# A nanobody on the strands of a DUF1249 protein

The starting design was a 113-residue nanobody (VHH) that lay across the strands and neighbouring loops of its target, a DUF1249 domain-containing protein from a Gammaproteobacteria bacterium. All structures and outcomes here were predicted by a model, not measured in experiments. Residues are numbered sequentially along each chain, not by an antibody scheme.

Target sequence: MDLYEANYINMRLLLPALDQLQGDCVSRVNGCLDLHIRVIEKSPYTSTLNLTYVFTDGNRGQYEPDLYVRVYHDARQAEVVSGLLHGQRHVKRCSRSLEGSWKLNRFLYKWLRYCLRRGHKVHATTH

Starting binder: EVQLVESGGGVVQPGGSLRLSCVASRISISDYNMAWYRQTPGNQRDWLATIVVDGITFYADSVKGRFTVSRDNAKNTVYLQMNSLRPEDTALYYCRDRGYGYWGQGTLVTVSS

In silico complex, binder last:
Amino acid sequence: MDLYEANYINMRLLLPALDQLQGDCVSRVNGCLDLHIRVIEKSPYTSTLNLTYVFTDGNRGQYEPDLYVRVYHDARQAEVVSGLLHGQRHVKRCSRSLEGSWKLNRFLYKWLRYCLRRGHKVHATTH
Amino acid sequence: EVQLVESGGGVVQPGGSLRLSCVASRISISDYNMAWYRQTPGNQRDWLATIVVDGITFYADSVKGRFTVSRDNAKNTVYLQMNSLRPEDTALYYCRDRGYGYWGQGTLVTVSS
């Protein structure tokens, strides 16, 4: 199973009702950072989502990681199309290169596996 | 501290255009995802657009095709070009860095005949 197919499967496990999701969603697990998901764009064959943790400190909120993930429903693949990784404020702009794309997508895989292991899931609900 | 200053708001007729500017200090906007939001009284701030560090842009459905986010790294400035404005676009408009999470003070846009 390739990385992009694995990311698709993990996205569907995290978001089983992805087809019905709209707007902003939050997955909350005791003892874990809240996982924030925003539906950016939907078309007949693709969905684009923002996935992030939000660290709130008073009137501030930092978004780390802050990833934009495109899900290709017909191809059963998902990829990070853009974003910024946690802890690397000056991340090289590698998202447009093959090497940078692999780094971001490997991070997404590990991050989704962590979230799923900790029990994150967004159930279908209306906003 | 990091400071974001929005400008370019004003009163405009329906169908008109405005360009908002967000000048940042003590932060390099080229290193962070930058976003625009708007807020009406009594409501939460609504996300409108994001420009990512690599230059890719994303838009909320309500503004897609009418608004364009861009940036000028040399001027440390983010722009929001707003075309085909509607009365429902009347709001206080904010820019935000998504790294440190600072908000600007906002600039008011009023669309009315």

The binder's CDR1 met target R93 through the backbone of S30 and a salt bridge from D31, while N33 hydrogen-bonded to target D66. In CDR2, V52 and F58 rested against target Y68, and D54 bonded to target S82. Framework W47 covered target R38 and I40, and framework K64 paired with target E41. CDR3 ran beside target R60 and Y63, with binder R98 reaching target D66.

Each mutant was built from the best design so far, called the current lead, and compared with it. Substitutions always refer to the binder.

## Around the three loops

The first mutant combined Y32E in CDR1 with R98I in CDR3, and was expected to bind more weakly than the starting design. The model could not place it confidently. Binder Y32 had only grazed target L84, but R98 had formed a salt bridge with target D66, a hydrogen bond to N50, and both backbone and side-chain contacts with Y63. Isoleucine offers neither charge nor side-chain hydrogen bonds, making it the likelier culprit, although the pair could not be separated.

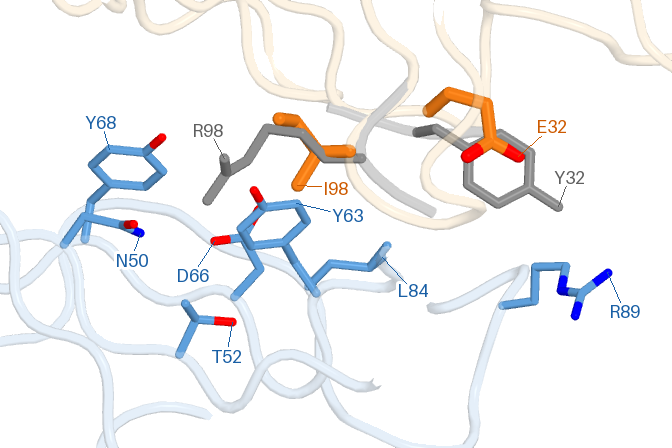
R98I and Y32E laid onto the earlier pose near target N50, Y63, D66 and L84, with old side chains gray, new ones orange and target residues blue. Dashes in these pictures mark polar contacts in a single prediction; the text goes by what most predictions agree on, which may be fewer bonds.

For S30R in CDR1 with D54N in CDR2, the predicted verdict was worsened binding, again without a reliable pose. Binder S30 had bonded to target R93 through its backbone, which arginine could also do. Binder D54 had bonded to target S82 and lain against target R96. Asparagine keeps that shape but removes a negative charge beside an arginine, a plausible cost that this pair did not isolate.

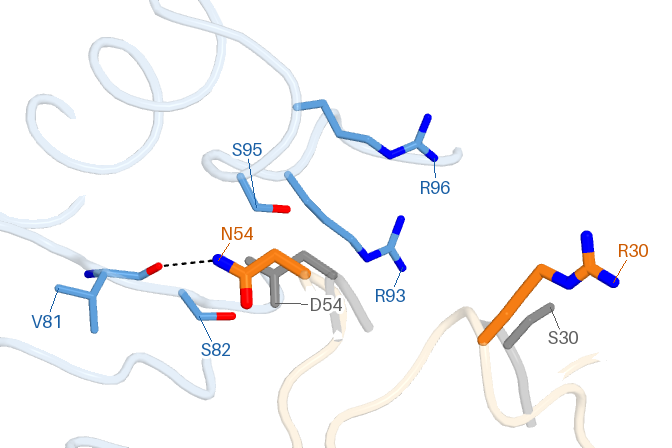
D54N and S30R with target S82, R93 and R96.

Carrying I56W in CDR2, the binder was modelled to interact more weakly than the current lead. Isoleucine had only brushed target V81 and S82, and the tryptophan mutant had no dependable placement. The large ring may have been hard to accommodate in this loop, but the contacts did not show why.

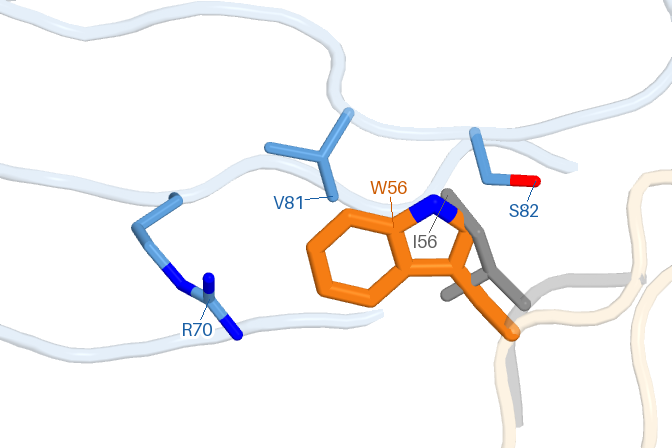
I56W beside target R70, V81 and S82.

## The tip of CDR2

The model estimated that V52T together with V53W boosted binding. Binder T52, much the same shape as valine, stayed against target Y68 and S82. Where V53 had scarcely reached target R93, W53 hydrogen-bonded to the backbone of target G83 and lay against L84, R93 and C94. Tryptophan offers a broad face and a ring NH, suiting a patch with both nonpolar surface and accessible backbone. Binder D54 lost its contact with target R96. Both substitutions were carried into the new lead.

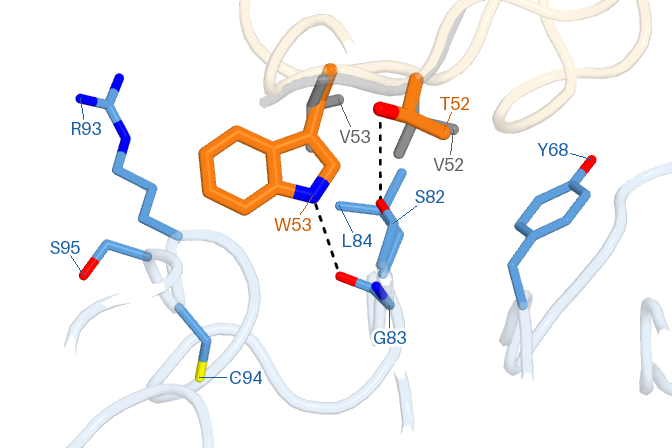
V53W and V52T among target Y68, S82, G83, L84, R93 and C94.

According to the prediction, W53S made the binder worse at holding the target. Serine made a backbone hydrogen bond to target R93, and binder T50 gained contact with target Y68, but the ring's packing and its bond to target G83 were gone. Because T52 was retained, this showed that the tryptophan itself contributed in the model.

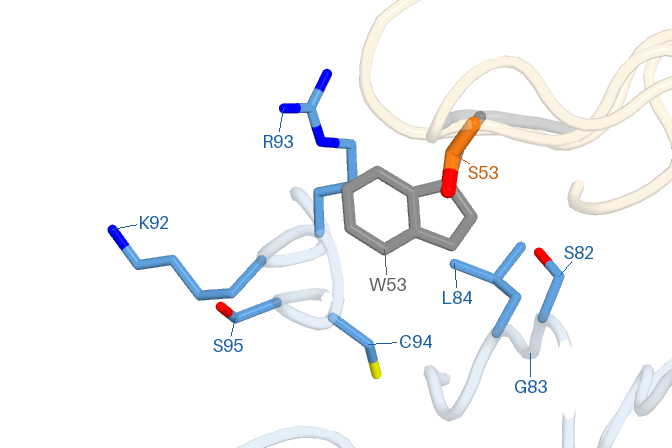
W53S near target G83, L84, R93 and C94.

The W53T mutant was expected to bind far more weakly than the current lead, and its pose was uncertain. Like serine, threonine is presumably too short to span target G83, L84, R93 and C94. The contacts did not explain why it fared so badly.

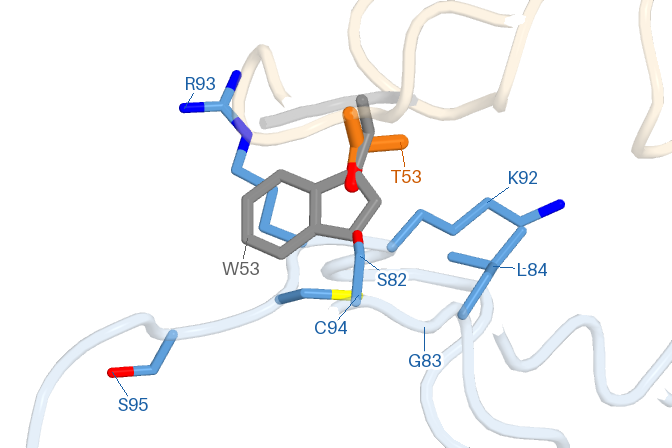
W53T near target G83, L84, R93 and C94.

## The polar contacts of CDR2 and CDR3

With D54S and R98N, the computed verdict was much worse binding, and no trustworthy pose emerged. Binder D54 had bonded to target S82, while R98 had engaged target N50, Y63 and D66 despite the like charge of target R38 nearby. Both replacements can form hydrogen bonds, but they are shorter and uncharged, so polarity alone seemed insufficient at one or both sites.

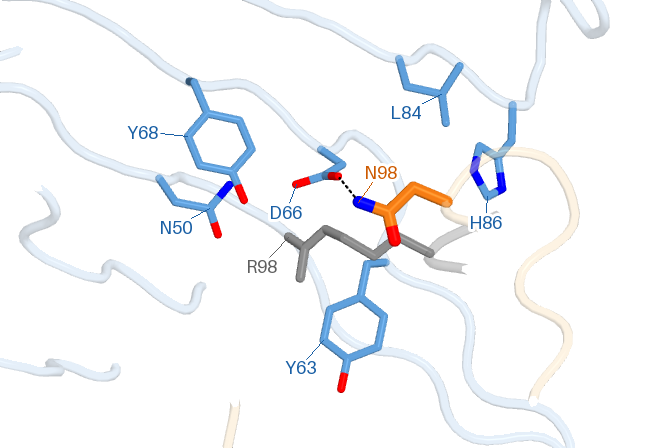
R98N near target N50, Y63, D66 and Y68.

Carrying D54W alone, the binder formed a far weaker predicted interaction and could not be positioned with confidence. The substitution replaced the small carboxylate that had bonded to target S82 with a bulky ring. Position 54 therefore appeared sensitive in its own right, although it adjoined a site that welcomed tryptophan.

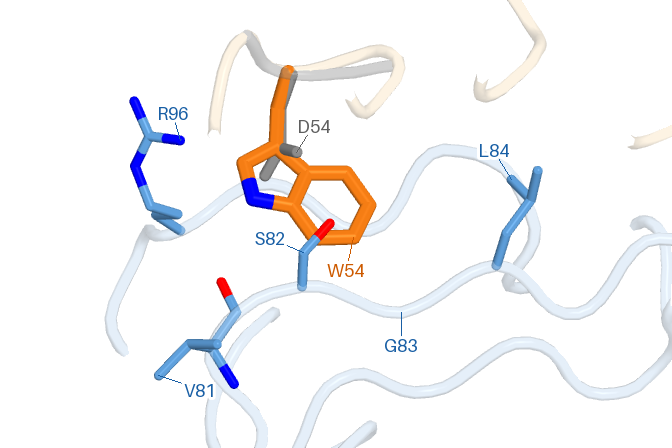
D54W laid onto the earlier pose beside target S82, G83 and R96.

The model estimated that D54E with R98Y greatly diminished binding, leaving the pose unresolved. Glutamate kept the charge of binder D54 but added length, perhaps misplacing the group that had met target S82. Tyrosine might stack with target Y63, but could not replace the salt bridge to target D66. Either change could have been responsible.

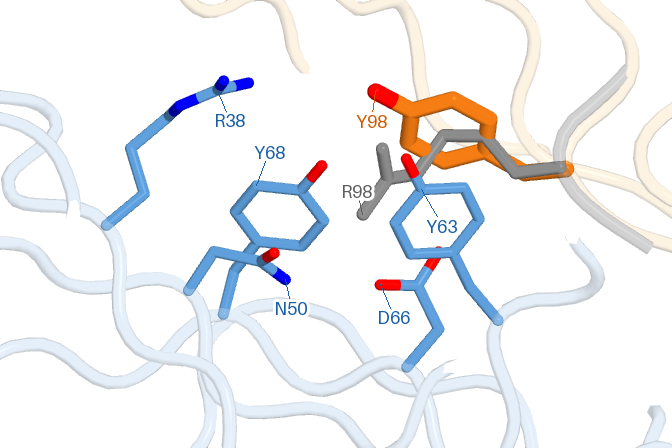
R98Y laid onto the earlier pose among target R38, N50, Y63 and D66.

W53V with R98E was predicted to make the binder much worse at holding the target, and gave no credible pose. Restoring valine removed the ring that had covered target L84, R93 and C94. Glutamate reversed the charge that had paired with target D66, and any attraction to target R38 apparently failed to make up for the two changes.

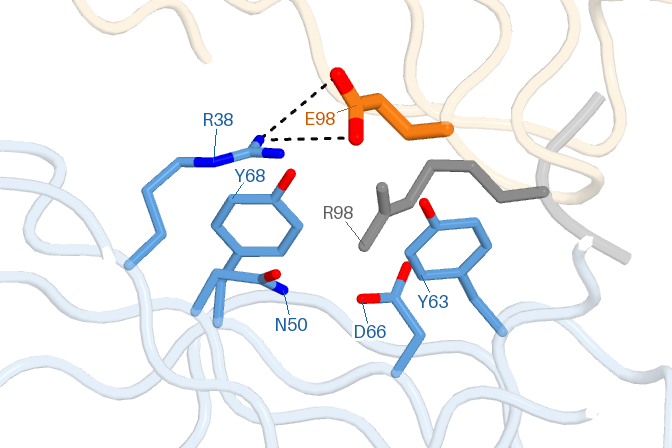
R98E near target R38, N50, Y63 and D66.

## The flank of CDR2

I56W was then tried on the lead containing T52 and W53, and this mutant was expected to bind more strongly. Binder I56 had by now been resting against target R96. Tryptophan instead settled against target V81 and S82 and hydrogen-bonded to the backbone of V81. It was carried forward.

The same substitution had been unfavourable in the starting design. The changes at binder positions 52 and 53 may have seated the loop so that a second ring could fit. A substitution's outcome belongs to the sequence in which it was tested.

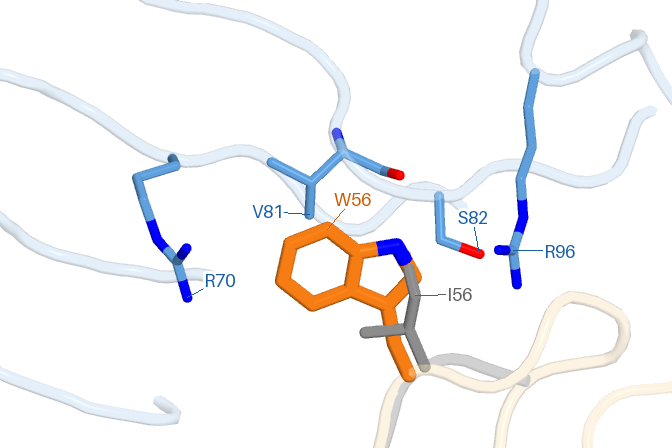
I56W beside target R70, V81, S82 and R96.

## CDR1 and the ends of CDR3

For S30R with Y102M, the predicted verdict was improved binding. Binder R30 kept the backbone bond to target R93, and M102 lay against target R60 as tyrosine had. The new contact was next door, a backbone-to-backbone hydrogen bond between binder G101 and target G61. Flexible methionine may have let CDR3 settle closer, but neither substitution could be credited alone. Both joined the lead. That S30R was tolerated here also cast some suspicion on its earlier partner, D54N.

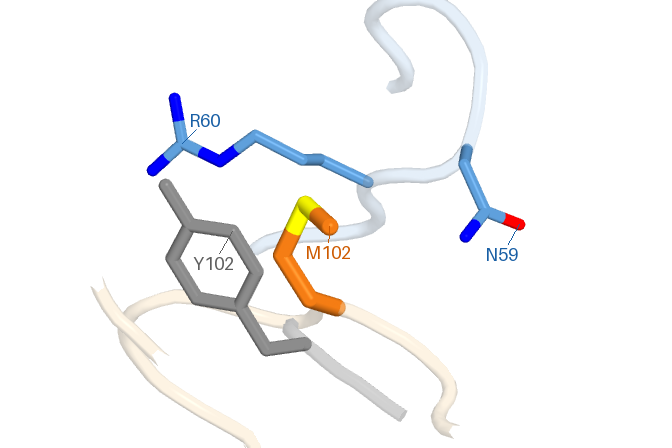
Y102M beside target N59 and R60.

Carrying R30W and G101L, the binder was modelled to interact far more weakly than the current lead. Binder W30 leaned against target R93 but lacked the backbone bond. L101 only grazed target R60, and the bond to target G61 disappeared. So did the hydrogen bonds from binder R96 to target Y63 and from the backbone of binder Y100 to target R60. Glycine allows close approach and unusual backbone angles, so replacing it may have displaced the loop.

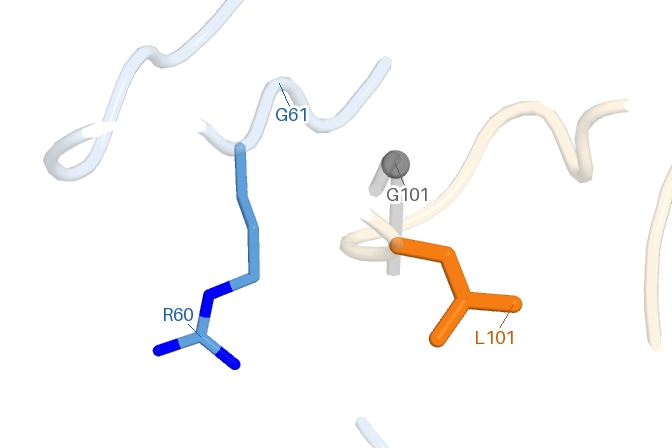
G101L near target R60 and G61.

The model estimated that Y32V in CDR1 with R96D in CDR3 diminished binding. Binder position 32 stayed marginal, brushing target L84, Q88 and V91 instead of L84 and R89. Binder R96 had bonded to target Y63, whereas the short aspartate found no consistent partner. Binder G99 also lost its backbone bond to target Q62, and Y100 its packing against target R60. The losses clustered in CDR3, suggesting R96D without proving it.

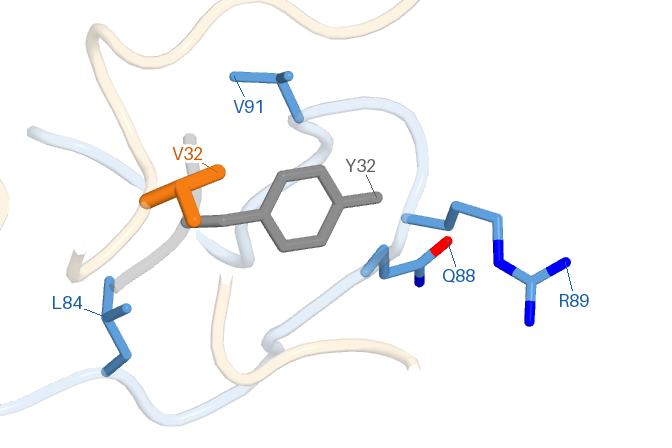
Y32V near target L84, Q88, R89 and V91.

According to the prediction, W56Y with G101S left the binder far worse at holding the target. Binder Y56 still covered target V81 and S82 but, lacking the ring NH, no longer bonded to the V81 backbone. S101 only skimmed target N59, R60 and G61. Its backbone bond to G61 was lost, as were the bonds from binder R96, G99 and Y100 to target Y63, Q62 and R60, respectively. Both replacements of G101 thus coincided with a loosened CDR3, though neither was tested alone.

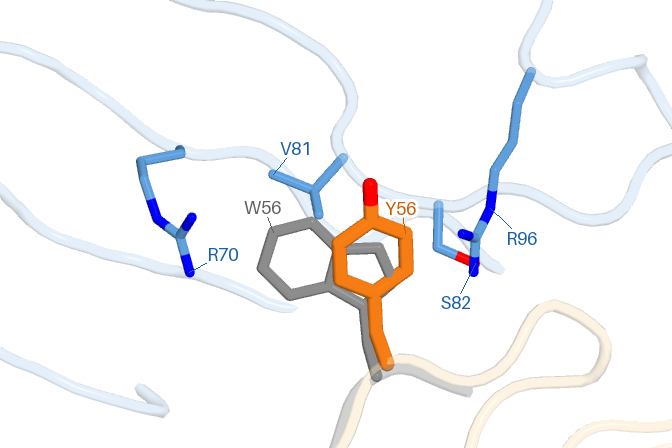
W56Y beside target V81, S82 and R96.

The R96Y mutant was expected to bind more strongly than the current lead. Binder R96 had hydrogen-bonded to target Y63, whereas tyrosine lay against that ring and bonded to the backbone of target G61. An aromatic face with a polar tip seemed to suit this stretch. The gain came despite losing the salt bridge from binder K64 to target E41, the bond from binder G101 to target G61, and the contact of binder M102 with target R60. Y96 was carried forward.

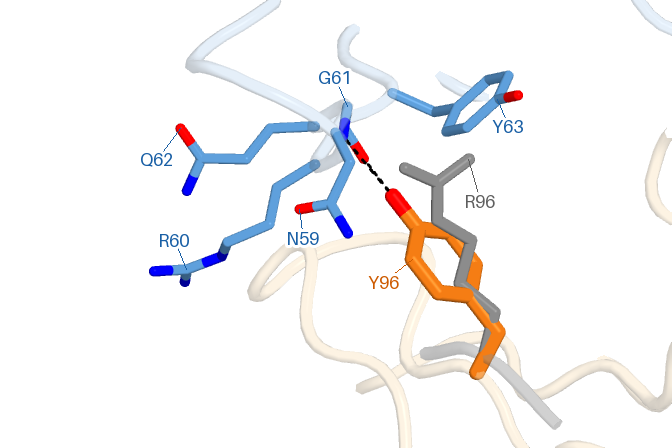
R96Y beside target R60, G61, Q62 and Y63.

## Beside target D66 and S82

For R98Y with Y100S, the computed verdict was much worse binding, with no settled pose. Binder R98 had held target N50, Y63 and D66, and by now also bonded to target Y68. Y100 had bonded to target R60 and Q62 through its backbone, which serine could in principle preserve. That pointed toward the lost arginine, although position 98 was never changed alone.

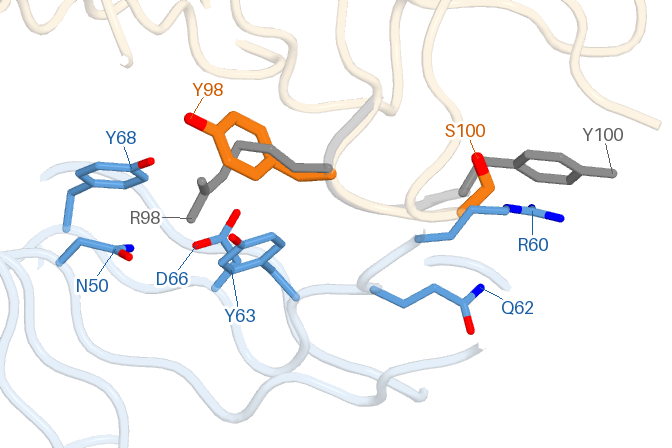
R98Y and Y100S laid onto the earlier pose near target R60, Q62, Y63, D66 and Y68.

Carrying D54L, the binder formed a far weaker predicted interaction than the current lead, and its placement was uncertain. Binder D54 had bonded to target S82 and was again lying against target R96. Leucine has a similar branched shape but no charge or side-chain hydrogen bonding. Together with the other replacements, this suggested a need for a short, acidic side chain.

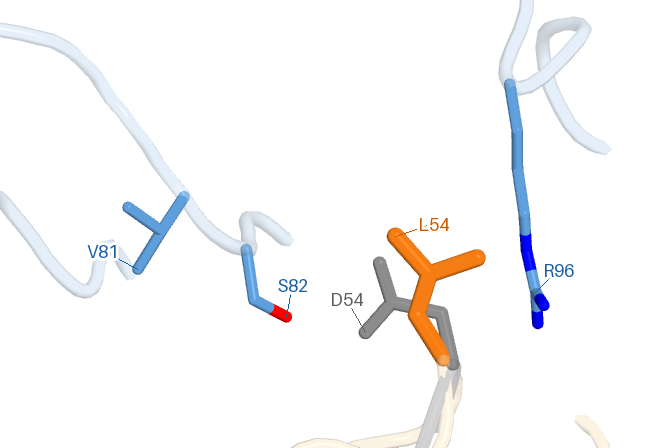
D54L laid onto the earlier pose beside target V81, S82 and R96.

## The assembled interface

The best design overall carried S30R, V52T, V53W, I56W, R96Y and Y102M. It was predicted to bind far better than the starting design, with a confidently modelled interface.

Final binder: EVQLVESGGGVVQPGGSLRLSCVASRISIRDYNMAWYRQTPGNQRDWLATITWDGWTFYADSVKGRFTVSRDNAKNTVYLQMNSLRPEDTALYYCYDRGYGMWGQGTLVTVSS

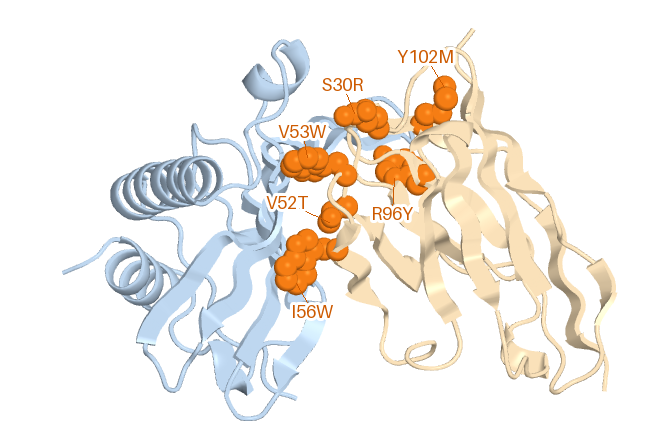
The final complex, with the target pale blue, the binder pale orange and side chains that differ from the start as orange spheres.

## What this target wants

Along target V81 to L84, the predictions favoured a CDR2 that combined packing with hydrogen bonds. Tryptophans at binder positions 53 and 56 covered the surface and bonded to the backbones of target G83 and V81, though W56 helped only once T52 and W53 were present. Binder T52 and D54 both bonded to target S82. Small residues at 53, and bulky or nonpolar ones at 54, were disfavoured.

In CDR3, the predictions favoured tyrosine at binder position 96 against target Y63, arginine at 98 paired with target D66, and glycine at 101 within a backbone running along target R60 to Q62. Every mutant that replaced R98 or G101 fared worse, always with a second substitution present, so both are prudent to keep. Acidic residues at binder positions 96 and 98 appeared only in poorer mutants.

Binder D31 paired with target R93, N33 bonded to target D66, and W47 and F58 covered the patch around target I40. These contacts persisted but were never tested. Overall, the predictions favoured keeping the charged anchors and the close CDR3 backbone, while adding aromatic side chains where they could both cover the target and hydrogen-bond to its backbone.